# Charge and grease on a basic protein: a nanobody against the ribonuclease P protein component

The target surface covered by this binder is crowded with positive charge. Helices supply Arg15, Glu20, Tyr22, Ser23, Arg24, Lys54 and Asp122, strands supply Arg26, Arg27, Leu29, Ile34, Phe36 and Val88, and loops add Gly25, Pro52, Lys90, Arg91 and Ser124. Glu20 and Asp122 are rare acids among many bases, while Tyr22, Leu29, Ile34, Phe36 and Val88 offer a greasy patch.

The target is the ribonuclease P protein component from Desulfonatronovibrio, a partner of the RNA that trims precursor tRNAs.

Target sequence: MVRLTYGRHLRITKRPLFQECYSRGRRYLTASFIIFIRPNDLPNFRLGIAVPGKVGTAVKRNRIKRLVRECFRLNQYQVKIKSDIVVVCKRKPGLENLNQAMVNNEIMTLLDRVARLKPGLDQS

The binder was a nanobody, a single antibody domain that reaches its target mainly through three loops, CDR1 to CDR3. Residues were numbered sequentially along the chain.

Starting binder: QVKLQESGGGLVQPGGSLRLSCASSVPFPPDELLGWYRQAPGKQRELVAGILSERYTNYADSVKGRFTISRDDAKNTVFLQMNSLTTEDTAVYYCNALRITDDDVGEYWGQGTQVTVSS

Structure prediction before any mutation:
């Protein structure tokens, strides 16, 4: 039985790794996020989340981080790209109305499109 | 307060070259992500090239080897050298500056400059 967990080794927590993704990755936009995707040589994706301080209170920012983490946790086996993925929350009106279904739709629709554009370049 | 102004667009024949410039009203911080985006009729705006430093650049696959992004922080300017232009490069080109910190996301756009490649 496989637990739906998201291990610490799958997280990007260090500033230099965020910087690599920002500078060398491709940038994609959704309604609420800027998403950077940089191919890696690992068997799995890695996830970094940035919710800048001016987005709101710690409670609001932590809620947004949870929504993003839950999206990737629940869909981790459907994320086919072998990439470092950094999700940056934009400051915008209406973030308080953001819910799990909206976050899942924004992110997974994008990731599915990205996977189709570059389907397993290294399948060998 | 931050104002980005593009220049250098225009009409050019296929195979030709253009150099776009983007001047900023204030100095670029060293950690600012600078970039050029373009939007062709009926398409979404896409990243063409990005630069943090000479060692950290990124290009769309469609422009690799033909376009070169550079920055001159002393002149508060970012450039896009576009060579071997084709009709597929016809678009409005936008300068972008993006700074992501723990505190905020600062995102600034120019007004755009038209590039038209036709014979």
């Amino acid at each position: 039985m496989v637990r739906l967990t998201y291990g610490r080794h799958l997280r990007i927590t260090k500033r230099p790794l965020f910087q690599e993704c920002y500078s060398r990755g491709r940038r994609y936009l959704t309604a609420s996020f800027i998403i950077f995707i940089r191919p890696n040589d690992l068997p799995n994706f890695r996830l970094g989340i940035a919710v800048p301080g001016k987005v709101g209170t710690a409670v609001k920012r932590n809620r947004i981080k949870r929504l993003v983490r839950e999206c990737f946790r629940l869909n981790q086996y459907q994320v086919k790209i072998k990439s470092d993925i950094v999700v940056v929350c934009k400051r915008k009106p209406g973030l308080e109305n953001l819910n799990q279904a909206m976050v899942n739709n924004e992110i997974m629709t994008l990731l599915d499109r990205v996977a189709r554009l570059k389907p397993g370049l290294d399948q060998s | 307060q931050v104002k980005l102004q593009e220049s250098g667009g225009g009409l050019v024949q296929p195979g030709g070259s253009l150099r776009l410039s983007c001047a900023s009203s204030v100095p670029f911080p060293p950690d600012e992500l600078l970039g050029w985006y373009r939007q062709a009729p009926g398409k979404q705006r896409e990243l063409v090239a990005g630069i943090l430093s000479e060692r950290y650049t990124n290009y769309a696959d469609s422009v690799k080897g033909r376009f070169t992004i550079s920055r001159d922080d002393a002149k508060n300017t970012v450039f896009l050298q576009m060579n071997s232009l084709t009709t597929e490069d016809t678009a409005v080109y936008y300068c972008n500056a993006l700074r992501i910190t723990d505190d905020d996301v600062g995102e600034y756009w120019g007004q755009g400059t038209q590039v038209t490649v036709s014979s």

Nothing here was tested at the bench: the structures, the contacts and every effect on binding came from a model. For the starting binder, the model could not settle on a placement, so its contacts could not be named. It served as the first reference, the design against which each mutant was compared.

## 1. L33I + D104N

Leu33 sat in CDR1 and Asp104 in CDR3. The first substitution only moved a branch in a greasy side chain; the second replaced an acid with its neutral amide. Neither old residue had a dependable contact to name.

The mutant was predicted to diminish binding, and the reference stayed as it was. Its own placement was equally unsettled. Losing a negative charge opposite a basic surface may have contributed, but the two substitutions could not be separated.

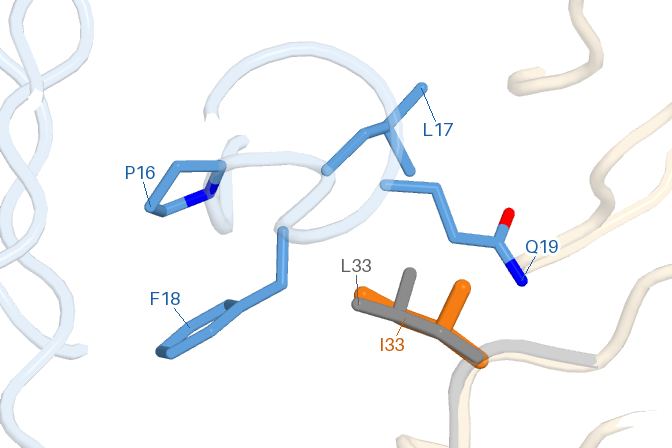
Close-up of L33I, with the old side chain in gray, the new one in orange and target residues Pro16, Leu17, Phe18 and Gln19 in blue. Throughout, dashed lines are the polar contacts of just the one model drawn; the description keeps to bonds found in a majority of the models.

## 2. T101F + E107D

Both positions lay in CDR3. T101F exchanged a small polar side chain for a large aromatic one, and E107D shortened an acid while keeping its charge. What Thr101 and Glu107 touched was unknown.

The modelled interface deteriorated, so the reference was kept. No trustworthy contacts appeared for Phe101 or Asp107. Phenylalanine's bulk may have been hard to fit, though nothing in the model confirmed it.

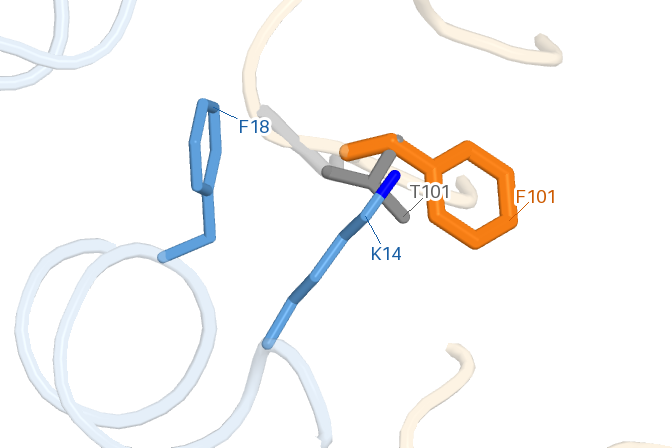
Close-up of T101F, with the old binder laid onto the new pose and target residues Lys14 and Phe18 drawn.

## 3. N96L + D102N

Asn96 stood near the start of CDR3 and Asp102 near its middle. One substitution turned a polar side chain greasy; the other removed a negative charge. The reference still gave no reliable contacts for either.

Predicted binding was diminished, and neither substitution was carried forward. The mutant's placement was no clearer. The lost charge at 102 was a plausible cost on so basic a target, but N96L could equally have been responsible.

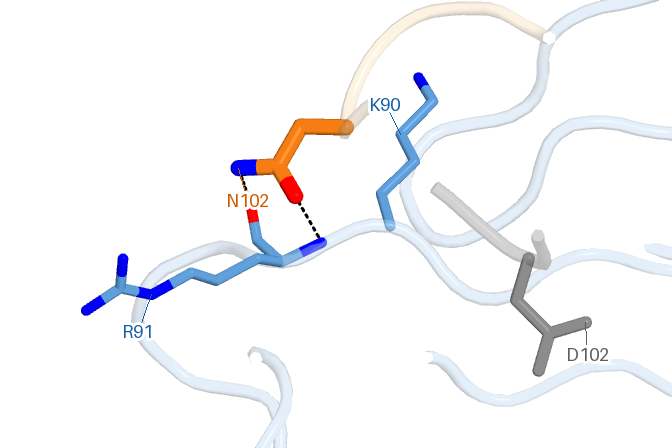
Close-up of D102N, with the old binder laid onto the new pose and target residues Lys90 and Arg91 drawn.

## 4. L33V + L98E

This mutant trimmed Leu33 in CDR1 to valine and replaced Leu98, early in CDR3, with glutamate. No partner on the target could be assigned to either leucine.

The model predicted weaker binding, and the reference held. Val33 and Glu98 had no readable contacts either. A charged side chain is costly to bury against greasy neighbors, which may have counted against L98E, but the smaller valine could not be excluded.

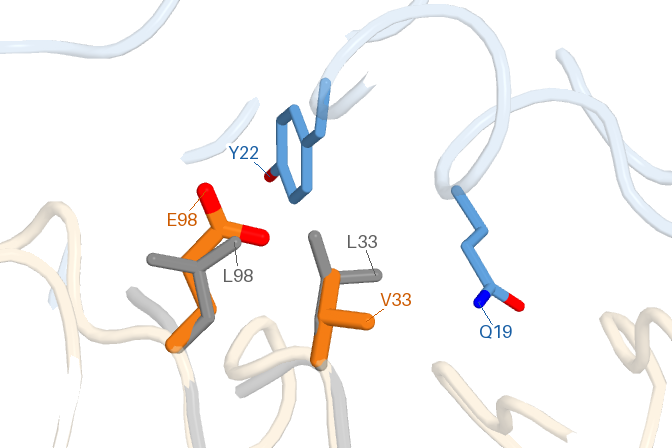
Close-up of L33V + L98E, with the old binder laid onto the new pose and target residues Gln19 and Tyr22 drawn.

## 5. D102N + D104K

Here two CDR3 acids changed together: Asp102 became neutral and Asp104 became positive. Their contacts in the reference remained undefined.

The modelled interface deteriorated, and both aspartates were retained. The new residues could not be placed with confidence. The likeliest reason was electrostatic: the loop lost negative charge and gained a positive one while facing a target rich in arginine and lysine.

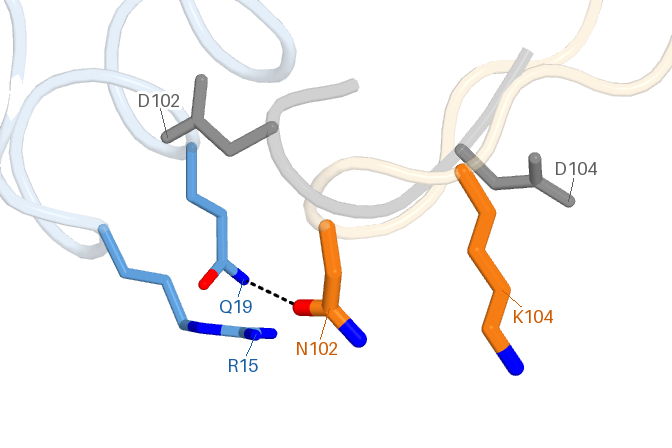
Close-up of D102N + D104K, with the old binder laid onto the new pose and target residues Arg15 and Gln19 drawn.

## 6. L33I + I100F

Leu33 again became isoleucine, this time alongside a change at Ile100, in the middle of CDR3, to phenylalanine. Both positions stayed greasy, but 100 became larger and aromatic. The old contacts were not resolved.

This mutant, too, was predicted to diminish binding, leaving the reference in place. With no settled pose, the contacts did not explain the result. A problem of shape rather than polarity was possible, since both new side chains were hydrophobic.

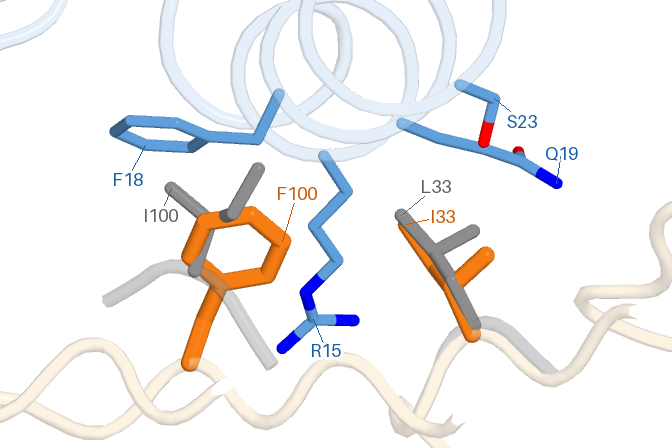
Close-up of L33I + I100F, with the old binder laid onto the new pose and target residues Arg15, Phe18, Gln19 and Ser23 drawn.

## 7. D31L + L33P

Both substitutions fell in CDR1. D31L replaced an acid with a greasy side chain, and L33P introduced proline, which restricts the backbone. Neither Asp31 nor Leu33 had a target contact that could be trusted.

The predicted interface grew worse, and the reference was unchanged. The new residues were not placed reliably. Proline may have disturbed the loop's shape, but the loss of Asp31's charge was an equally open explanation.

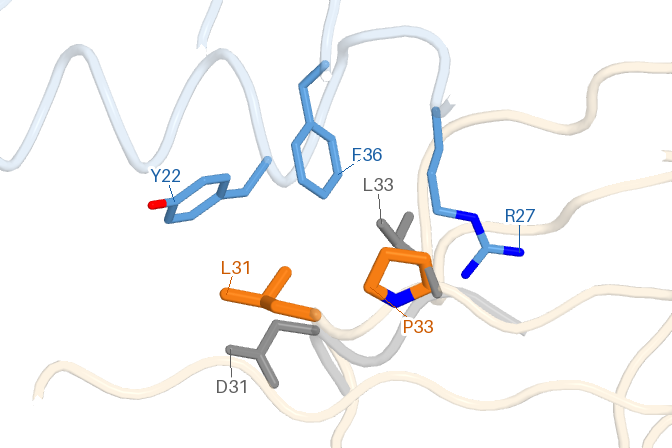
Close-up of D31L + L33P, with the old binder laid onto the new pose and target residues Tyr22, Arg27 and Phe36 drawn.

## 8. D31N + E107Q

Asp31 in CDR1 and Glu107 in CDR3 were both converted to their neutral amides, nearly preserving size while removing two negative charges. The model had assigned neither acid a firm contact.

Binding was predicted to diminish, so both acids stayed. Asn31 and Gln107 were no easier to place. Because shape barely changed, weaker overall attraction to the basic target was a reasonable inference.

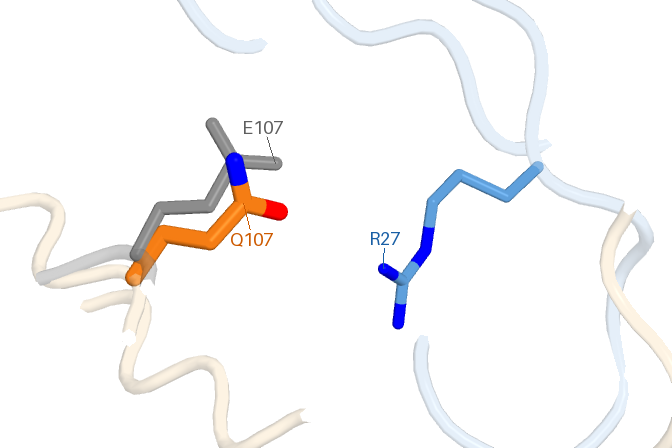
Close-up of E107Q, with target residue Arg27 drawn.

## 9. T101A

A single substitution cut Thr101, in CDR3, back to alanine, removing its hydroxyl and a methyl group. Its surroundings in the reference were uncertain.

The modelled interface deteriorated, and Thr101 was retained. As the only change, T101A accounted for the predicted loss, yet no contact showed why. Threonine may have helped the loop hold its shape, but that was no more than a guess.

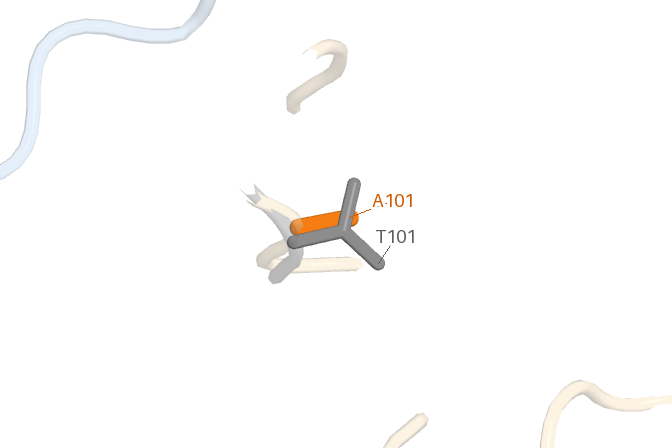
Close-up of T101A, where no target residue is close enough to be drawn.

## 10. I100W

Ile100 in CDR3 was replaced by tryptophan, the largest side chain, with nothing else altered. No definite contact could be listed for the isoleucine.

The substitution was predicted to diminish binding, and the reference kept Ile100. Trp100 did not settle into a readable position. Its size may have been too great for the space available, although the model gave no direct evidence of a clash.

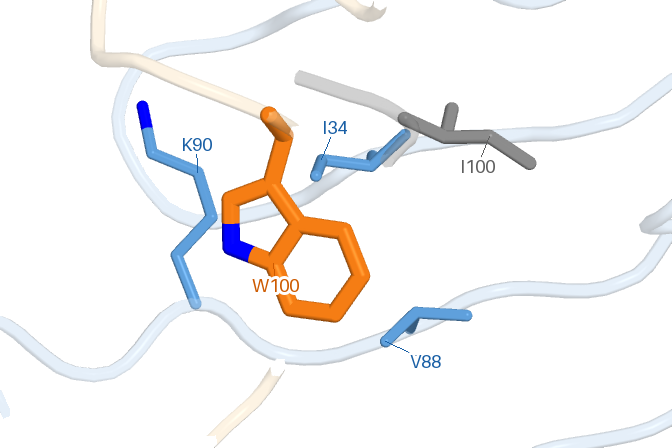
Close-up of I100W, with the old binder laid onto the new pose and target residues Ile34, Val88 and Lys90 drawn.

## 11. Y56K + T57H

Two neighbors in CDR2 changed: Tyr56 became a positively charged lysine and Thr57 became histidine. What the old pair touched was unclear.

The mutant was predicted to boost binding and became the new reference, carrying both substitutions. Contacts could now be read. Lys56 came lightly against target Glu20, while His57 had no lasting contact. Opposite charges made Lys56 the more explicable change, but T57H was never separated from it.

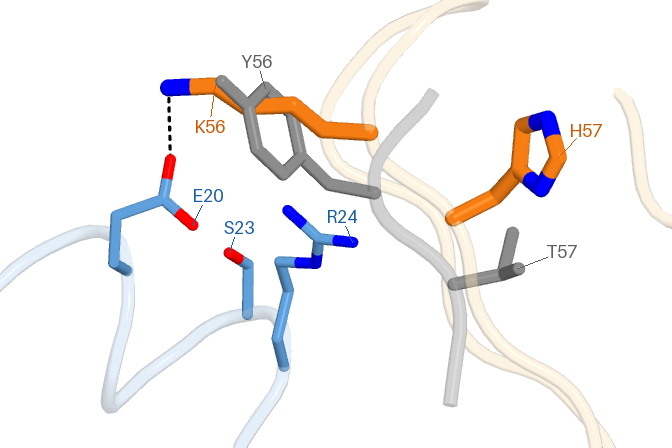
Close-up of Y56K + T57H, with target residues Glu20, Ser23 and Arg24 drawn.

## 12. L98W + I100T

In the new reference, Leu98 packed against target Arg27 and Phe36, and Ile100 lay against Tyr22, Phe36 and Val88. The mutant put bulky tryptophan at 98 and small, polar threonine at 100.

The modelled interface deteriorated greatly, so both old residues were kept. The settled pose vanished, and no new contacts could be named. Threonine offered less greasy surface to the target's hydrophobic patch, a likely cost, though the larger Trp98 may also have contributed.

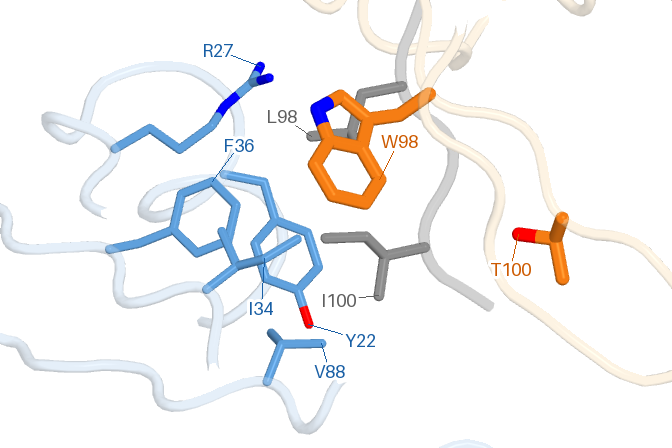
Close-up of L98W + I100T, with the mutant laid onto the reference's pose and target residues Tyr22, Arg27, Ile34, Phe36 and Val88 drawn.

## 13. D104R

Asp104 in CDR3 formed a salt bridge with target Arg91 and packed against Lys54. A single substitution reversed its charge by installing arginine.

A large loss of binding was predicted, and Asp104 stayed. The mutant had no dependable pose, so Arg104's contacts were unknown. The probable reason was simple: a positive side chain replaced the negative partner of two positive target residues.

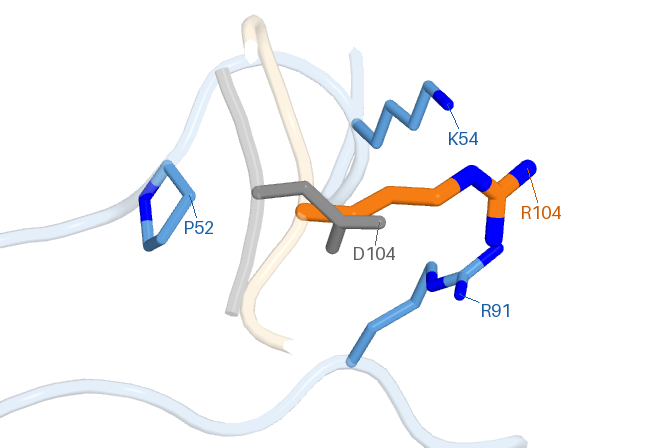
Close-up of D104R, with the mutant laid onto the reference's pose and target residues Pro52, Lys54 and Arg91 drawn.

## 14. E32Q + L52G

Glu32 in CDR1 had no steady target contact, whereas Leu52 in CDR2 packed against Gln19. The mutant neutralized the first and reduced the second to glycine, which has no side chain.

The modelled interface improved, and both substitutions joined the reference. Gln32 still lacked a steady contact, and Gly52 only grazed Ser23, but the whole pose shifted. Leu33 exchanged packing on Ser23 for packing on Tyr22 and Phe36, and the backbone of Leu34 gained a hydrogen bond to Arg27. Hydrogen bonds from Tyr37 and Asn96 to Arg27 were lost. Glycine's small size may have allowed the shift, but the pair was not tested apart.

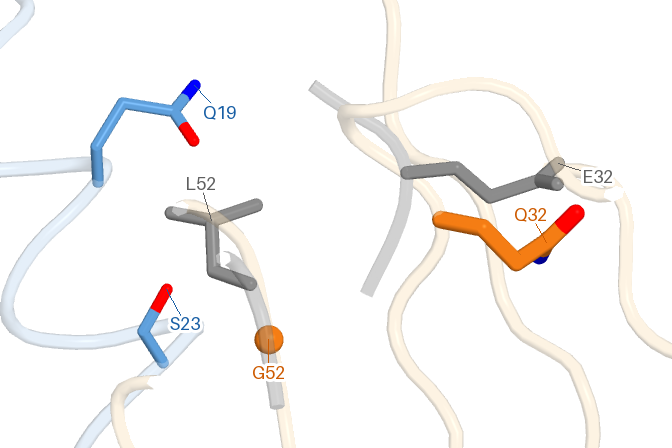
Close-up of E32Q + L52G, with target residues Gln19 and Ser23 drawn.

## 15. R55D

Arg55, in CDR2, had no steady contact with the target. Its substitution by aspartate turned a positive charge negative.

This single change was predicted to boost binding, and it was carried forward. Asp55 made no steady contact either. The gains lay elsewhere: Tyr37 packed against Leu29, while Leu47 and Asn58 packed against Arg26. Less repulsion from the basic target was a plausible cause, acting at a distance rather than through a direct contact.

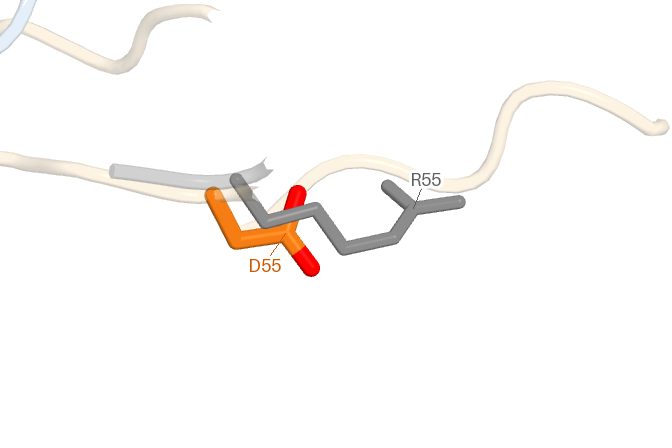
Close-up of R55D, where no target residue is close enough to be drawn.

## 16. D104Q

Asp104 still bridged to Arg91 and packed on Lys54. This time it was replaced by glutamine, which is polar and somewhat longer but uncharged.

Predicted binding fell sharply, and the reference kept its aspartate. The confident pose was lost again, leaving no contacts to list for Gln104. Polarity alone apparently could not replace the negative charge facing Lys54 and Arg91.

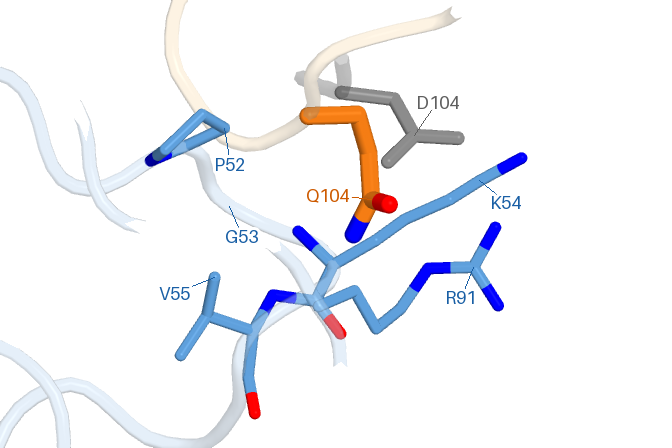
Close-up of D104Q, with the mutant laid onto the reference's pose and target residues Pro52, Gly53, Lys54, Val55 and Arg91 drawn.

## 17. I51F + K56R

Both residues belonged to CDR2. Ile51 lightly touched Arg27. Lys56 now formed a salt bridge with Glu20 and packed on Ser23 and Arg24, despite sharing Arg24's positive charge. The substitutions enlarged the first and kept the second positive.

The modelled interface deteriorated greatly, and neither change was accepted. Phe51 made slight contact with Ser23. Arg56 packed on Ser124, stayed near Arg24 and lost the Glu20 salt bridge. Tyr37 regained a hydrogen bond to Arg27 and Leu98 packed there, but Leu34's backbone hydrogen bond and the packing of Tyr37 on Leu29 and Leu47 on Arg26 disappeared. The lost charge pairing was a likely contributor; I51F may have been another.

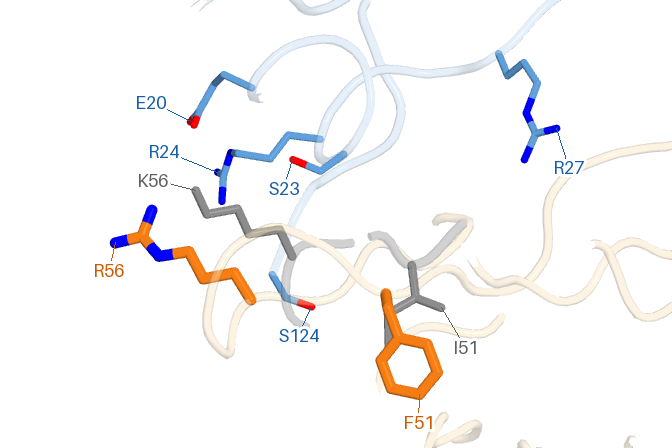
Close-up of I51F + K56R, with target residues Glu20, Ser23, Arg24, Arg27 and Ser124 drawn.

## The best design

The R55D mutant remained the overall best. It carried E32Q, L52G, R55D, Y56K and T57H, and its predicted binding was far better than that of the starting binder, with a confidently modelled interface.

Final binder: QVKLQESGGGLVQPGGSLRLSCASSVPFPPDQLLGWYRQAPGKQRELVAGIGSEDKHNYADSVKGRFTISRDDAKNTVFLQMNSLTTEDTAVYYCNALRITDDDVGEYWGQGTQVTVSS

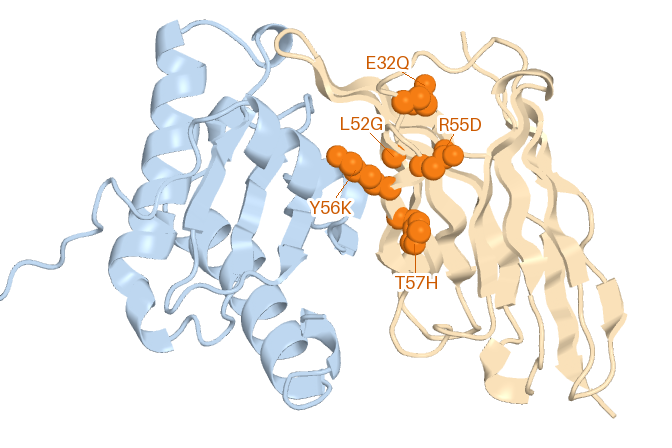
The whole final complex, with the target in pale blue, the binder in pale orange and the side chains that differ from the start as orange spheres.

## What this target wants from a binder

The predictions favored a CDR3 that was acidic at its tip and greasy beside it. Position 104 gave the clearest lesson: aspartate bridged to Arg91, and both single substitutions, to arginine and glutamine, brought large predicted losses. Asparagine and lysine also fared worse, though in company. Asp102 bridged to Arg15 and Asp103 to Lys54; D102N did worse both times, always with a partner, and 103 was never varied.

For the hydrophobic patch, the predictions favored mid-sized, greasy side chains. Ile100 packed on Tyr22, Phe36 and Val88, and tryptophan alone was worse there; phenylalanine and threonine also lost, but in pairs. Leu33 packed on Tyr22 and Phe36, and Leu98 on Ile34. Their replacements all did worse, but never alone. Thr101 was also best left in place, for reasons the contacts did not reveal.

In CDR2, lysine at 56 suited Glu20, although its gain came with T57H and arginine's loss came with I51F. Aspartate at 55 was favored over arginine without touching the target. Glycine at 52 was favored only in combination with E32Q. Asn58, never varied, bonded to the backbone of Arg24, and framework residues Tyr37, Leu47 and Trp109 added packing.

Above all, the predictions advised against removing the negative charge at 104, and against placing positive charge near the basic surface unless, like Lys56, it had an acid to meet. One untested weak spot remained: the binder's Asp61 lay close to the target's Asp122, where like charges should repel.